# Side-chain substitutions in a nanobody against a DUF424 domain-containing protein

The target is a DUF424 domain-containing protein.

Target sequence: MTDDEGTDAPADSGLLLTERETEEGLLVSVCDENVLGETFEDGELSLAVTEEFYGGDPASAETVVASLARCDTANLVGSTAVEIAIDQGFVDEANVLDIDGTRHAQLLWM

Starting nanobody binder, numbered sequentially along the chain: QVQLQESGGGLVQAGGSLRLSCTTSGFLSSNDVLSWFRQAPGEEREFVGEISVLDILTRYADSVKGRFTISRDNAKNTFYLQMNSLKTEDTAVYYCARGRRWDVEVRLGLYDPWGQGTQVTVSS

Folding the sequences together gives this model.
Amino acid sequence: MTDDEGTDAPADSGLLLTERETEEGLLVSVCDENVLGETFEDGELSLAVTEEFYGGDPASAETVVASLARCDTANLVGSTAVEIAIDQGFVDEANVLDIDGTRHAQLLWM
Amino acid sequence: QVQLQESGGGLVQAGGSLRLSCTTSGFLSSNDVLSWFRQAPGEEREFVGEISVLDILTRYADSVKGRFTISRDNAKNTFYLQMNSLKTEDTAVYYCARGRRWDVEVRLGLYDPWGQGTQVTVSS
């Protein structure tokens, strides 16, 4: 019989979170850890997932949801990050951009 | 309030190059996009390309990809459209515009404000 793998930690969700105060409010950036530093191109689109903008701290899904719920704007890259926002009703799936095997969405509370 | 002003239009021969400028005033949100559109007489306004204010996302119409490049100079509050390998079908009034965010599809109603336009004429 296999035992627990020795981790139930919710923080290892593969998500990176950054919060920035800007002149127009709180900007949240979320990405899947595995897309950080990549550039995705699909036809006329190019998305660079830069460490400067998306290089944040590991965060649990719950922490990400809390940040998204209180932000003024957010940018999300990666299947896990985007799926969290869709599941919470923060982003309509019809407004998700599919680029070269990854997903990108914006959240703008107006 | 954001305001936009284009400059740099003119007459150029096919195969030539021209650089348009759009000077911005007022505050731009981090999620704003800065975009170029063009309109030939009797035609609908056509998307050319855009860049996010944070310079992370770029998008170009298929008809101009590889020939046109958008760039930004934050110190001058100006973004540019570098147009190379110009063709006669590039003749149009070029407009810059601000969108509050990118959208999956480019829709004119999501852009406000617009510049006044600058004429580019490409002769054969």
């Amino acid at each position: 019989m296999t035992d627990d793998e020795g981790t139930d930690a919710p923080a290892d969700s593969g998500l990176l979170l950054t919060e920035r105060e800007t002149e127009e409010g709180l900007l949240v950036s979320v990405c899947d850890e595995n897309v950080l530093g990549e550039t995705f191109e699909d036809g006329e689109l190019s998305l660079a997932v830069t460490e400067e903008f998306y290089g944040g701290d590991p965060a649990s899904a719950e922490t990400v949801v809390a940040s998204l719920a209180r932000c003024d704007t957010a940018n999300l890259v990666g299947s896990t990050a985007v799926e969290i926002a869709i599941d919470q009703g923060f982003v309509d799936e019809a407004n998700v951009l599919d680029i070269d095997g990854t997903r990108h969405a914006q959240l703008l509370w107006m | 309030q954001v305001q936009l002003q284009e400059s740099g239009g003119g007459l150029v021969q096919a195969g030539g190059s021209l650089r348009l400028s759009c000077t911005t005033s007022g505050f731009l949100s981090s999620n704003d996009v800065l975009s170029w559109f063009r309109q030939a007489p009797g035609e609908e306004r056509e998307f050319v390309g855009e860049i996010s204010v944070l310079d992370i996302l770029t998008r170009y119409a298929d008809s101009v990809k590889g020939r046109f490049t958008i760039s930004r100079d934050n110190a001058k509050n100006t973004f540019y459209l570098q147009m190379n390998s110009l063709k006669t079908e590039d003749t149009a009034v070029y407009y810059c515009a601000r969108g509050r965010r990118w959208d999956v599809e480019v829709r004119l109603g999501l852009y406000d404000p617009w510049g006044q336009g600058t004429q580019v004429t490409v002769s054969s």

Every structure and binding outcome described here is a computational prediction, not a measurement.

## Phenylalanine in place of Trp102

With phenylalanine in place of Trp102 in CDR3, the binder's predicted hold on the target is stronger. Tryptophan lies against target Leu97, His104, Ala105 and Gln106 and hydrogen-bonds to His104 and Gln106. Phenylalanine gives up those bonds and contacts target Leu45 and Leu97, while binder Leu57 gains contact with target His104, and binder Val104 with target Leu97. The smaller ring may let these nonpolar side chains settle together. This design becomes the parent.

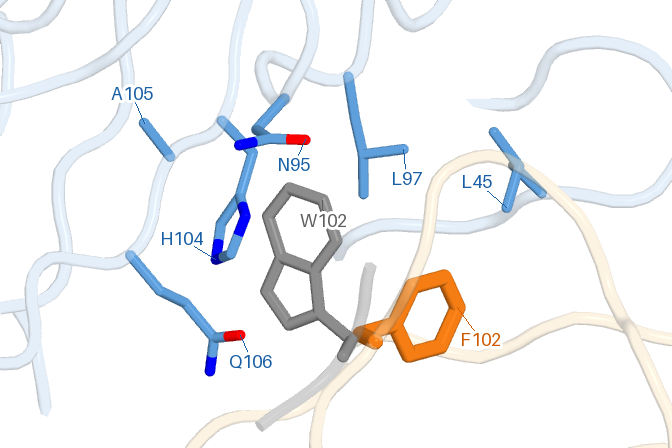
Phenylalanine (orange) in place of Trp102 (gray), with target residues (blue) including Leu45, Leu97, His104 and Gln106. The close-ups each come from a single predicted structure, whose polar contacts are dashed; the discussion ignores those that don't recur across predictions.

## Tyrosine in place of Ile56, methionine in place of Phe102

Owing to tyrosine in place of Ile56 in CDR2 and methionine in place of Phe102, the modelled complex weakens greatly. In the parent, binder Ile56 pairs its backbone with target Ala48, and Phe102 meets target Leu45 and Leu97. The variant cannot be placed reliably on the target, so its contacts offer no explanation. The parent is kept.

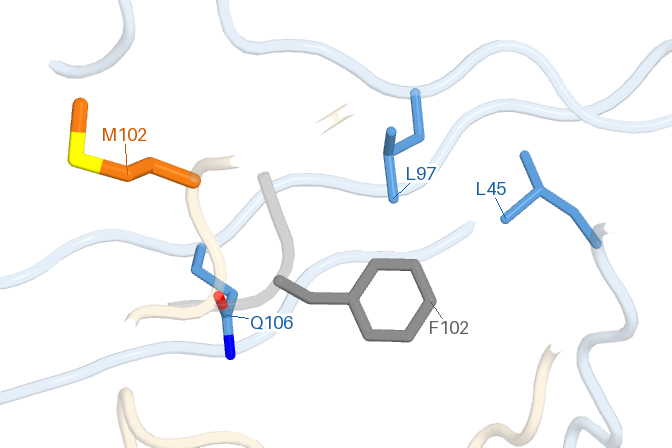
Methionine in place of Phe102, overlaid on the parent's pose, with target Leu45, Leu97 and Gln106.

## Tyrosine in place of Asn31, proline in place of Phe102

Our model estimates that tyrosine in place of Asn31 in CDR1, with proline in place of Phe102, diminishes binding. Tyr31 trades a hydrogen bond to target Gln106 for contact with Leu108. Pro102 makes no lasting contact, and binder Leu57 loses target His104. Removing the ring from the target's leucines probably contributes, although the substitutions are not separated. Neither is kept.

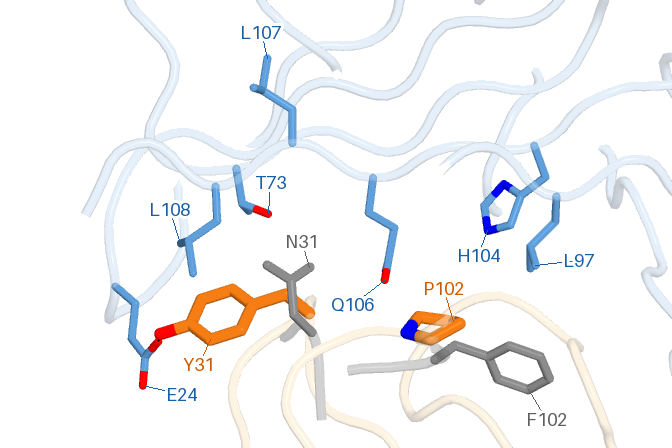
Tyrosine in place of Asn31 and proline in place of Phe102, with target Leu97, Gln106 and Leu108.

## Phenylalanine in place of Asp55, glutamate in place of Phe102

According to the prediction, the design with phenylalanine in place of Asp55 in CDR2 and glutamate in place of Phe102 binds far worse than the parent, which is kept. Asp55 has no persistent target contact in the parent, and the variant yields no dependable pose. A charge beside target Leu45 and Leu97 is plausibly costly, but the added bulk at binder position 55 could also matter.

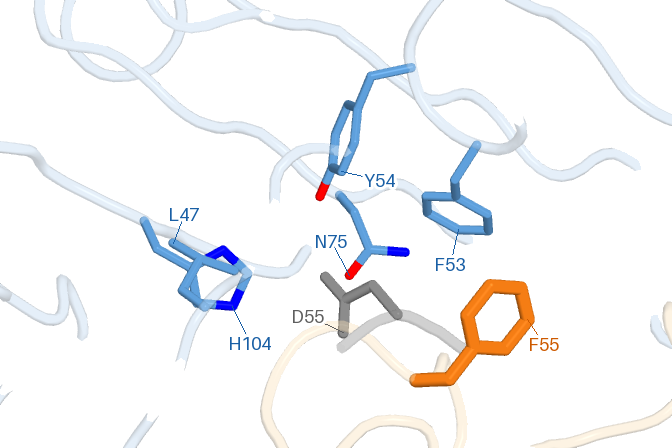
Phenylalanine in place of Asp55, with target Phe53, Tyr54, Asn75 and His104.

## Asparagine in place of Ser30, alanine in place of Asn31

With asparagine in place of Ser30 and alanine in place of Asn31, both in CDR1, the binder's computed hold is much stronger. Ser30 bonds only to target Glu24, whereas Asn30 also hydrogen-bonds to Thr22 and Thr73 and makes a backbone bond with Gln106. Ala31 exchanges a bond to target Gln106 for nonpolar contact with Leu108, and binder Asp55 gains contacts with target Tyr54 and Asn75. The wider polar network and the small methyl group may both help. This design becomes the parent.

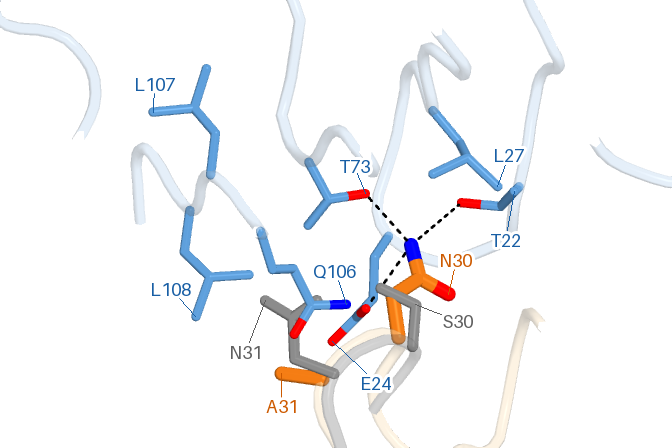
Asparagine in place of Ser30 and alanine in place of Asn31, with target Thr22, Glu24, Thr73 and Leu108.

## Glycine in place of Ser29, glutamate in place of Asp55

Owing to glycine in place of Ser29 in CDR1 and glutamate in place of Asp55, the predicted complex strengthens. Gly29 loses serine's hydrogen bond and only grazes target Glu24. The longer Glu55 keeps bonds to target Tyr54 and His104, drops the one to Asn75, and rests against Phe53 and His104. Binder Asn30 gains contact with target Leu27, and Phe102 a backbone bond with target Gln106. Either substitution could drive the gain, and both pass into the new parent.

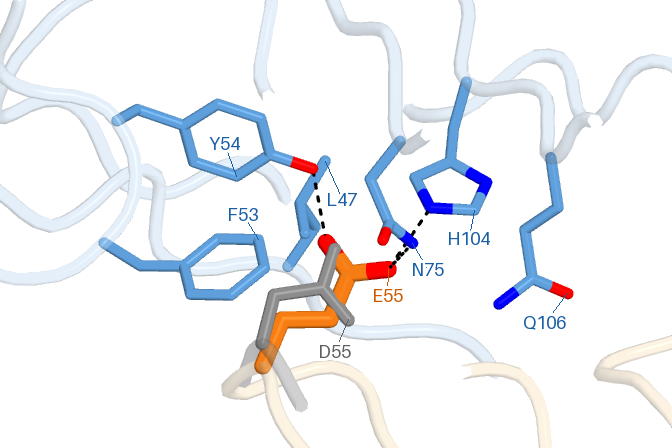
Glutamate in place of Asp55, with target Phe53, Tyr54, Asn75 and His104.

## Phenylalanine in place of Asn30, serine in place of Ala31

Our model estimates that phenylalanine in place of Asn30, with serine in place of Ala31, reduces binding. Phe30 touches target Thr22, Glu24, Leu27 and Thr73 but makes none of asparagine's hydrogen bonds. Ser31 still meets target Leu108, so the lost bonds seem the likelier cause. The parent stays.

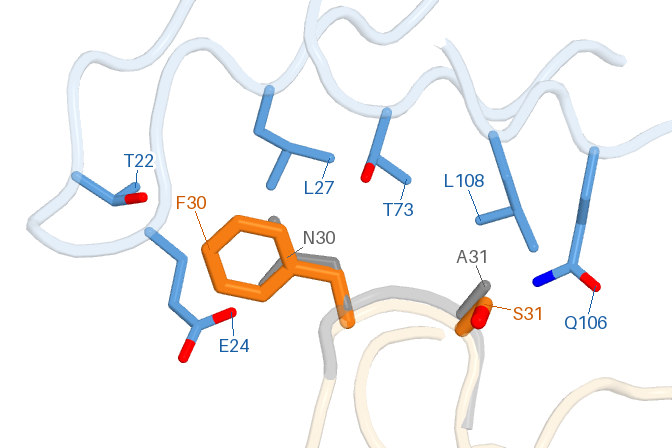
Phenylalanine in place of Asn30 and serine in place of Ala31, with target Thr22, Glu24, Thr73 and Leu108.

## Aspartate in place of Asn30, isoleucine in place of Val104

The design with aspartate in place of Asn30 and isoleucine in place of Val104 in CDR3 is predicted to bind about as well as the parent, which is kept. Asp30 retains the bond to target Thr22 and the backbone bond with Glu24, but loses the other hydrogen bonds and brings like charge near Glu24. Ile104 meets target Asn95 and Leu97 as valine does. New contacts may compensate: binder Glu55 with target Tyr54 and Asn75, and binder Arg101 with target Leu108.

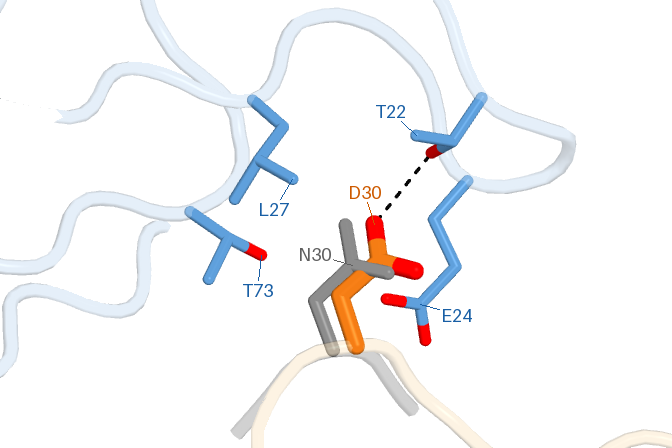
Aspartate in place of Asn30, with target Thr22, Glu24, Leu27 and Thr73.

## Isoleucine in place of Asn30, proline in place of Ala31

With isoleucine in place of Asn30 and proline in place of Ala31, the binder's predicted hold is much weaker. Of asparagine's hydrogen bonds, Ile30 keeps only the backbone bond with target Glu24. Pro31 touches target Gln106 instead of Leu108, and binder Phe27 loses target Glu23 and Glu24, suggesting a distorted CDR1 as well as lost polarity. Neither substitution is kept.

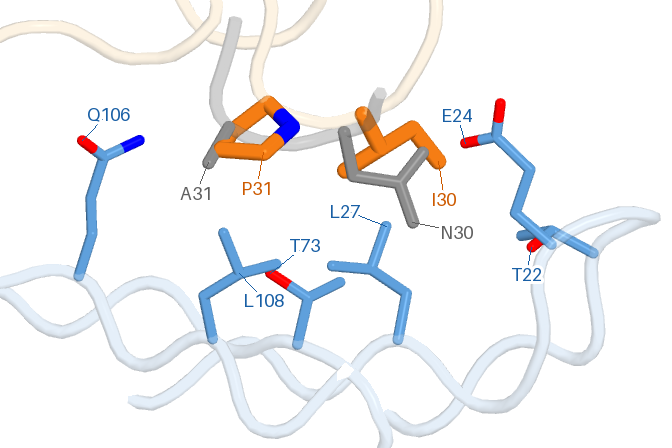
Isoleucine in place of Asn30 and proline in place of Ala31, with target Glu24, Thr73, Gln106 and Leu108.

## Alanine in place of Glu55, leucine in place of Val104

Owing to alanine in place of Glu55 and leucine in place of Val104, the modelled complex weakens sharply. Ala55 still touches target Phe53 but cannot reproduce the bonds to Tyr54 and His104. Leu104 keeps target Leu97 but loses Asn95. The bonds from binder Asn30 to target Thr73 and from binder Phe102 to target Gln106 also disappear, so losses across all three loops may add up. The parent stays.

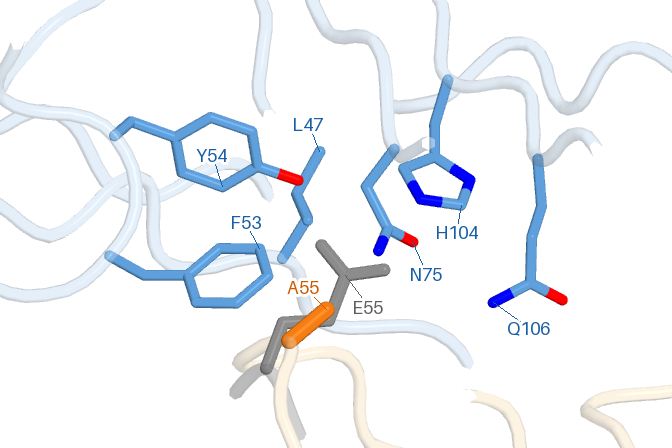
Alanine in place of Glu55, with target Phe53, Tyr54 and His104.

## Leucine in place of Glu55

Our model estimates that leucine in place of Glu55 diminishes binding. Leu55 forms no stable contact where glutamate engages target Phe53, Tyr54 and His104, and new contacts by neighbouring binder Leu54 and Ile56 do not make up for it. This single substitution suggests that the site favors a hydrogen-bonding group over nonpolar bulk. Glutamate is kept.

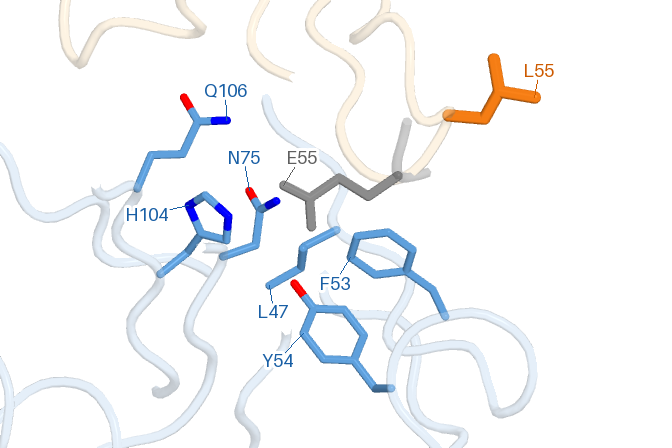
Leucine in place of Glu55, with target Phe53, Tyr54 and His104.

## Phenylalanine in place of Leu54, leucine in place of Val104

According to the prediction, the design with phenylalanine in place of Leu54 in CDR2 and leucine in place of Val104 binds worse than the parent. Phe54 adds target Leu27 to the existing Phe53 contact, and Leu104 retains target Asn95 and Leu97. However, binder Asn30 loses hydrogen bonds to target Glu24 and Thr73, perhaps because the larger ring crowds it. Neither substitution is kept.

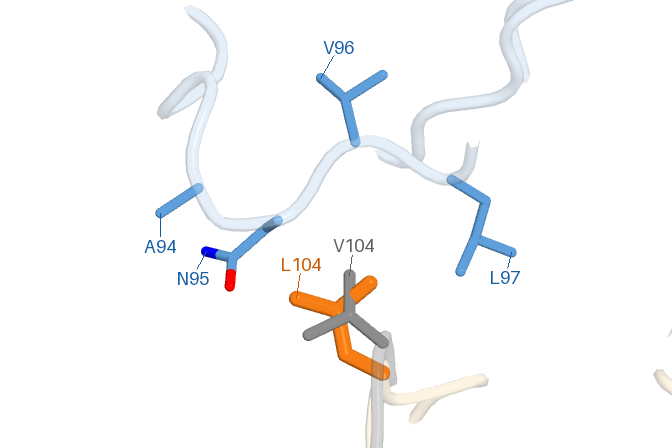
Leucine in place of Val104, with target Asn95 and Leu97.

## Glutamine in place of Leu57

With glutamine in place of Leu57 in CDR2, the binder's computed hold is far weaker. Leucine sits against target Leu47, Leu97 and His104. Glutamine gains a hydrogen bond to His104 but leaves both leucines, and binder Glu55 loses target Phe53 and Tyr54. A polar amide appears to be a poor exchange for this hydrophobic contact. Leucine is kept.

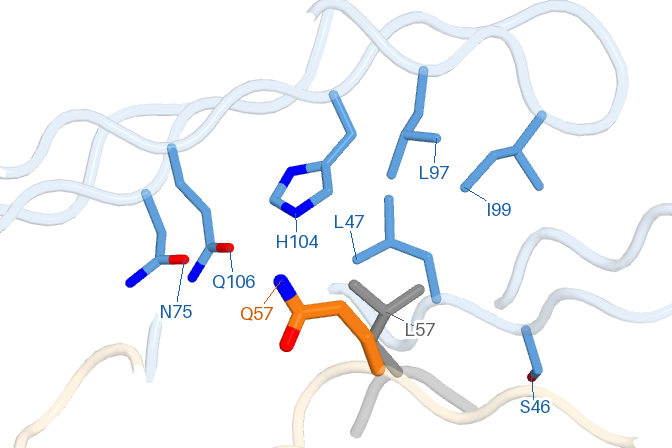
Glutamine in place of Leu57, with target Leu47, Leu97 and His104.

## Lysine in place of Asn30, aspartate in place of Leu54

Owing to lysine in place of Asn30 and aspartate in place of Leu54, the predicted complex weakens greatly, and no trustworthy pose emerges. Lysine may be too long for asparagine's site by target Thr22 and Thr73, and aspartate would put a charge where leucine meets target Phe53. Both explanations are conjecture. The parent stays.

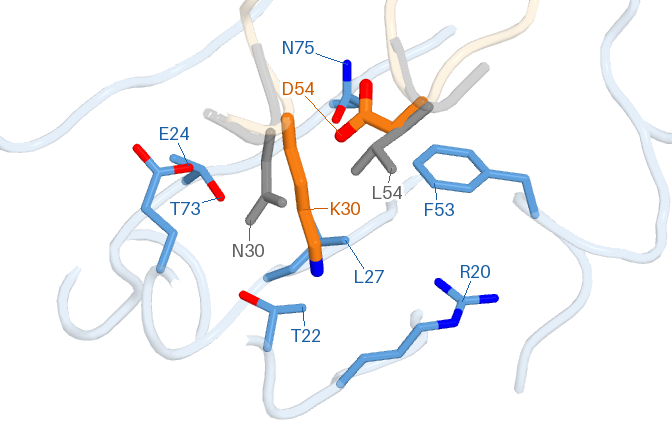
Lysine in place of Asn30 and aspartate in place of Leu54, overlaid on the parent's pose, with target Thr22, Glu24, Phe53 and Thr73.

## Phenylalanine in place of both Asn30 and Ala31

Our model estimates that phenylalanine in place of both Asn30 and Ala31 greatly diminishes binding. Phe30 again lacks asparagine's hydrogen bonds, while Phe31 spreads beyond target Leu108 to Thr73, Gln106 and Leu107. Binder Phe27 loses target Glu23, and Phe102 its backbone bond with target Gln106. The drop exceeds that of the design with Phe30 and Ser31, suggesting that position 31 has little room. The parent stays.

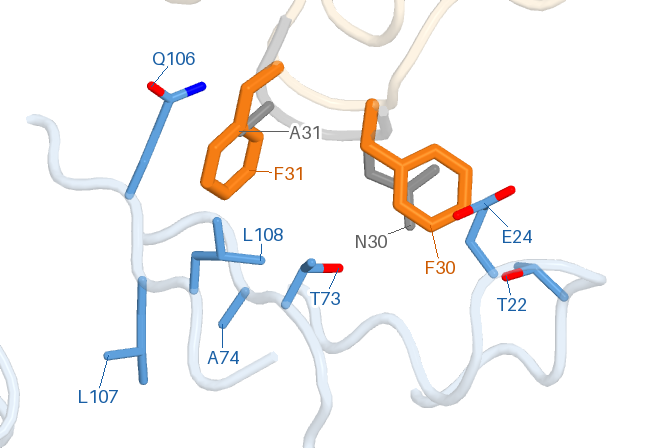
Phenylalanine in place of Asn30 and Ala31, with target Thr22, Glu24, Thr73, Gln106 and Leu108.

## Serine in place of Ile56

The design with serine in place of Ile56 is predicted to bind about as well as the parent. Serine preserves both the backbone pairing and the contact with target Ala48, and binder Glu55 gains target Asn75. Isoleucine's bulk thus seems dispensable, but the parent is kept.

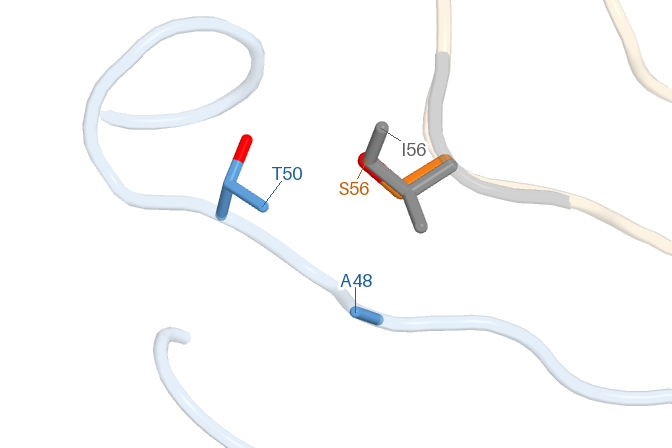
Serine in place of Ile56, with target Ala48 and Thr50.

## Isoleucine in place of Leu57

With isoleucine in place of Leu57, the binder's predicted hold is weaker. Isoleucine keeps target Leu47 and His104 but no longer reaches Leu97. Since both side chains are nonpolar and equal in size, the position of the branch probably matters. Leucine is kept.

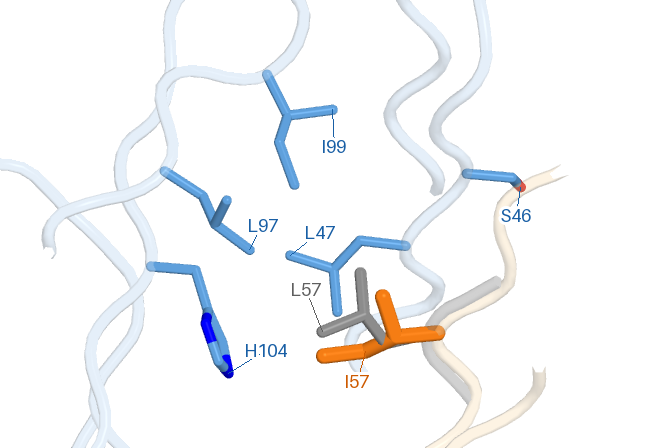
Isoleucine in place of Leu57, with target Leu47, Leu97 and His104.

## Threonine in place of Ile56

Owing to threonine in place of Ile56, the modelled complex weakens sharply. Thr56 keeps the backbone pairing with target Ala48 but leans against Phe53 instead. Binder Glu55 loses target Phe53 and Tyr54, and Asn30 its bond to target Thr73. These losses may underlie the drop, but the contacts do not explain why threonine causes them when serine and isoleucine do not. The parent stays.

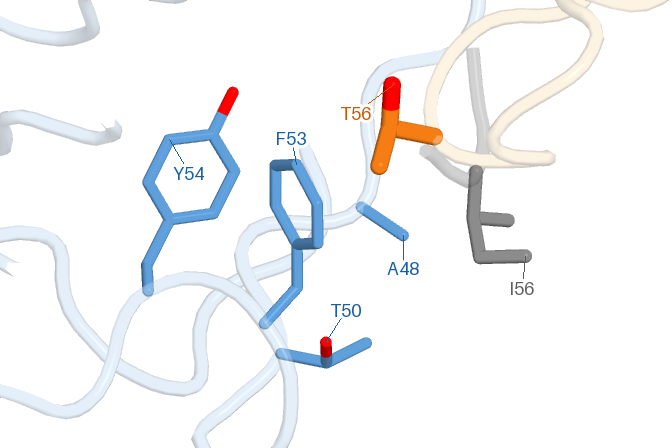
Threonine in place of Ile56, with target Ala48, Thr50, Phe53 and Tyr54.

## The final design and what the target favors

The best design carries glycine in place of Ser29, asparagine in place of Ser30, alanine in place of Asn31, glutamate in place of Asp55 and phenylalanine in place of Trp102. It is predicted to bind far better than the starting nanobody, with a confidently modelled interface.

Final sequence: QVQLQESGGGLVQAGGSLRLSCTTSGFLGNADVLSWFRQAPGEEREFVGEISVLEILTRYADSVKGRFTISRDNAKNTFYLQMNSLKTEDTAVYYCARGRRFDVEVRLGLYDPWGQGTQVTVSS

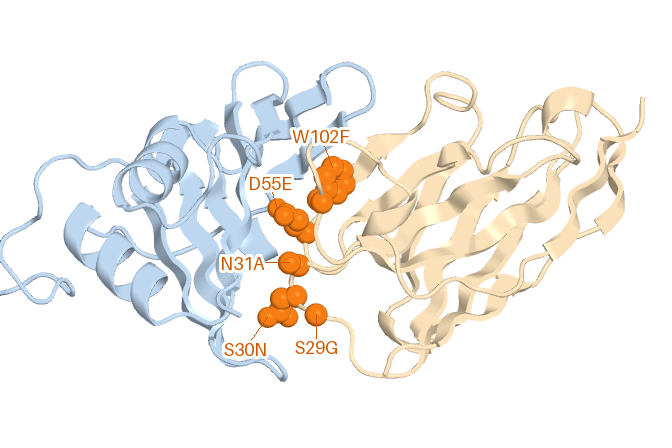
The final complex, with the target pale blue, the binder pale orange and the side chains that differ from the start as orange spheres.

The predictions favor a binder that pairs the backbone of positions 56, 58 and 60 with target Ala48, Ser46 and Glu44 and covers the nearby leucines with nonpolar side chains. Leucine suits position 57, spanning target Leu47 and Leu97, and phenylalanine suits position 102, against target Leu45 and Leu97. Binder Leu54 on target Phe53 and binder Val104 on target Asn95 and Leu97 extend this surface. Position 56 accepts isoleucine or serine.

At the polar sites, the predictions favor a compact hydrogen-bonding residue such as asparagine at position 30, facing target Thr22, Glu24 and Thr73, beside a small alanine at 31 against target Leu108. They also favor glutamate at 55, bonded to target Tyr54 and His104, though its advantage over aspartate is seen only together with Gly29.

Single substitutions argue against leucine at binder position 55, threonine at 56, and glutamine or isoleucine at 57. Paired substitutions argue, less certainly, against nonpolar residues or lysine at 30, aromatic rings or proline at 31, aspartate or phenylalanine at 54, and loss of the ring at 102. In these models, an added contact or hydrogen bond is no guarantee of improvement, especially when neighbouring interactions are lost.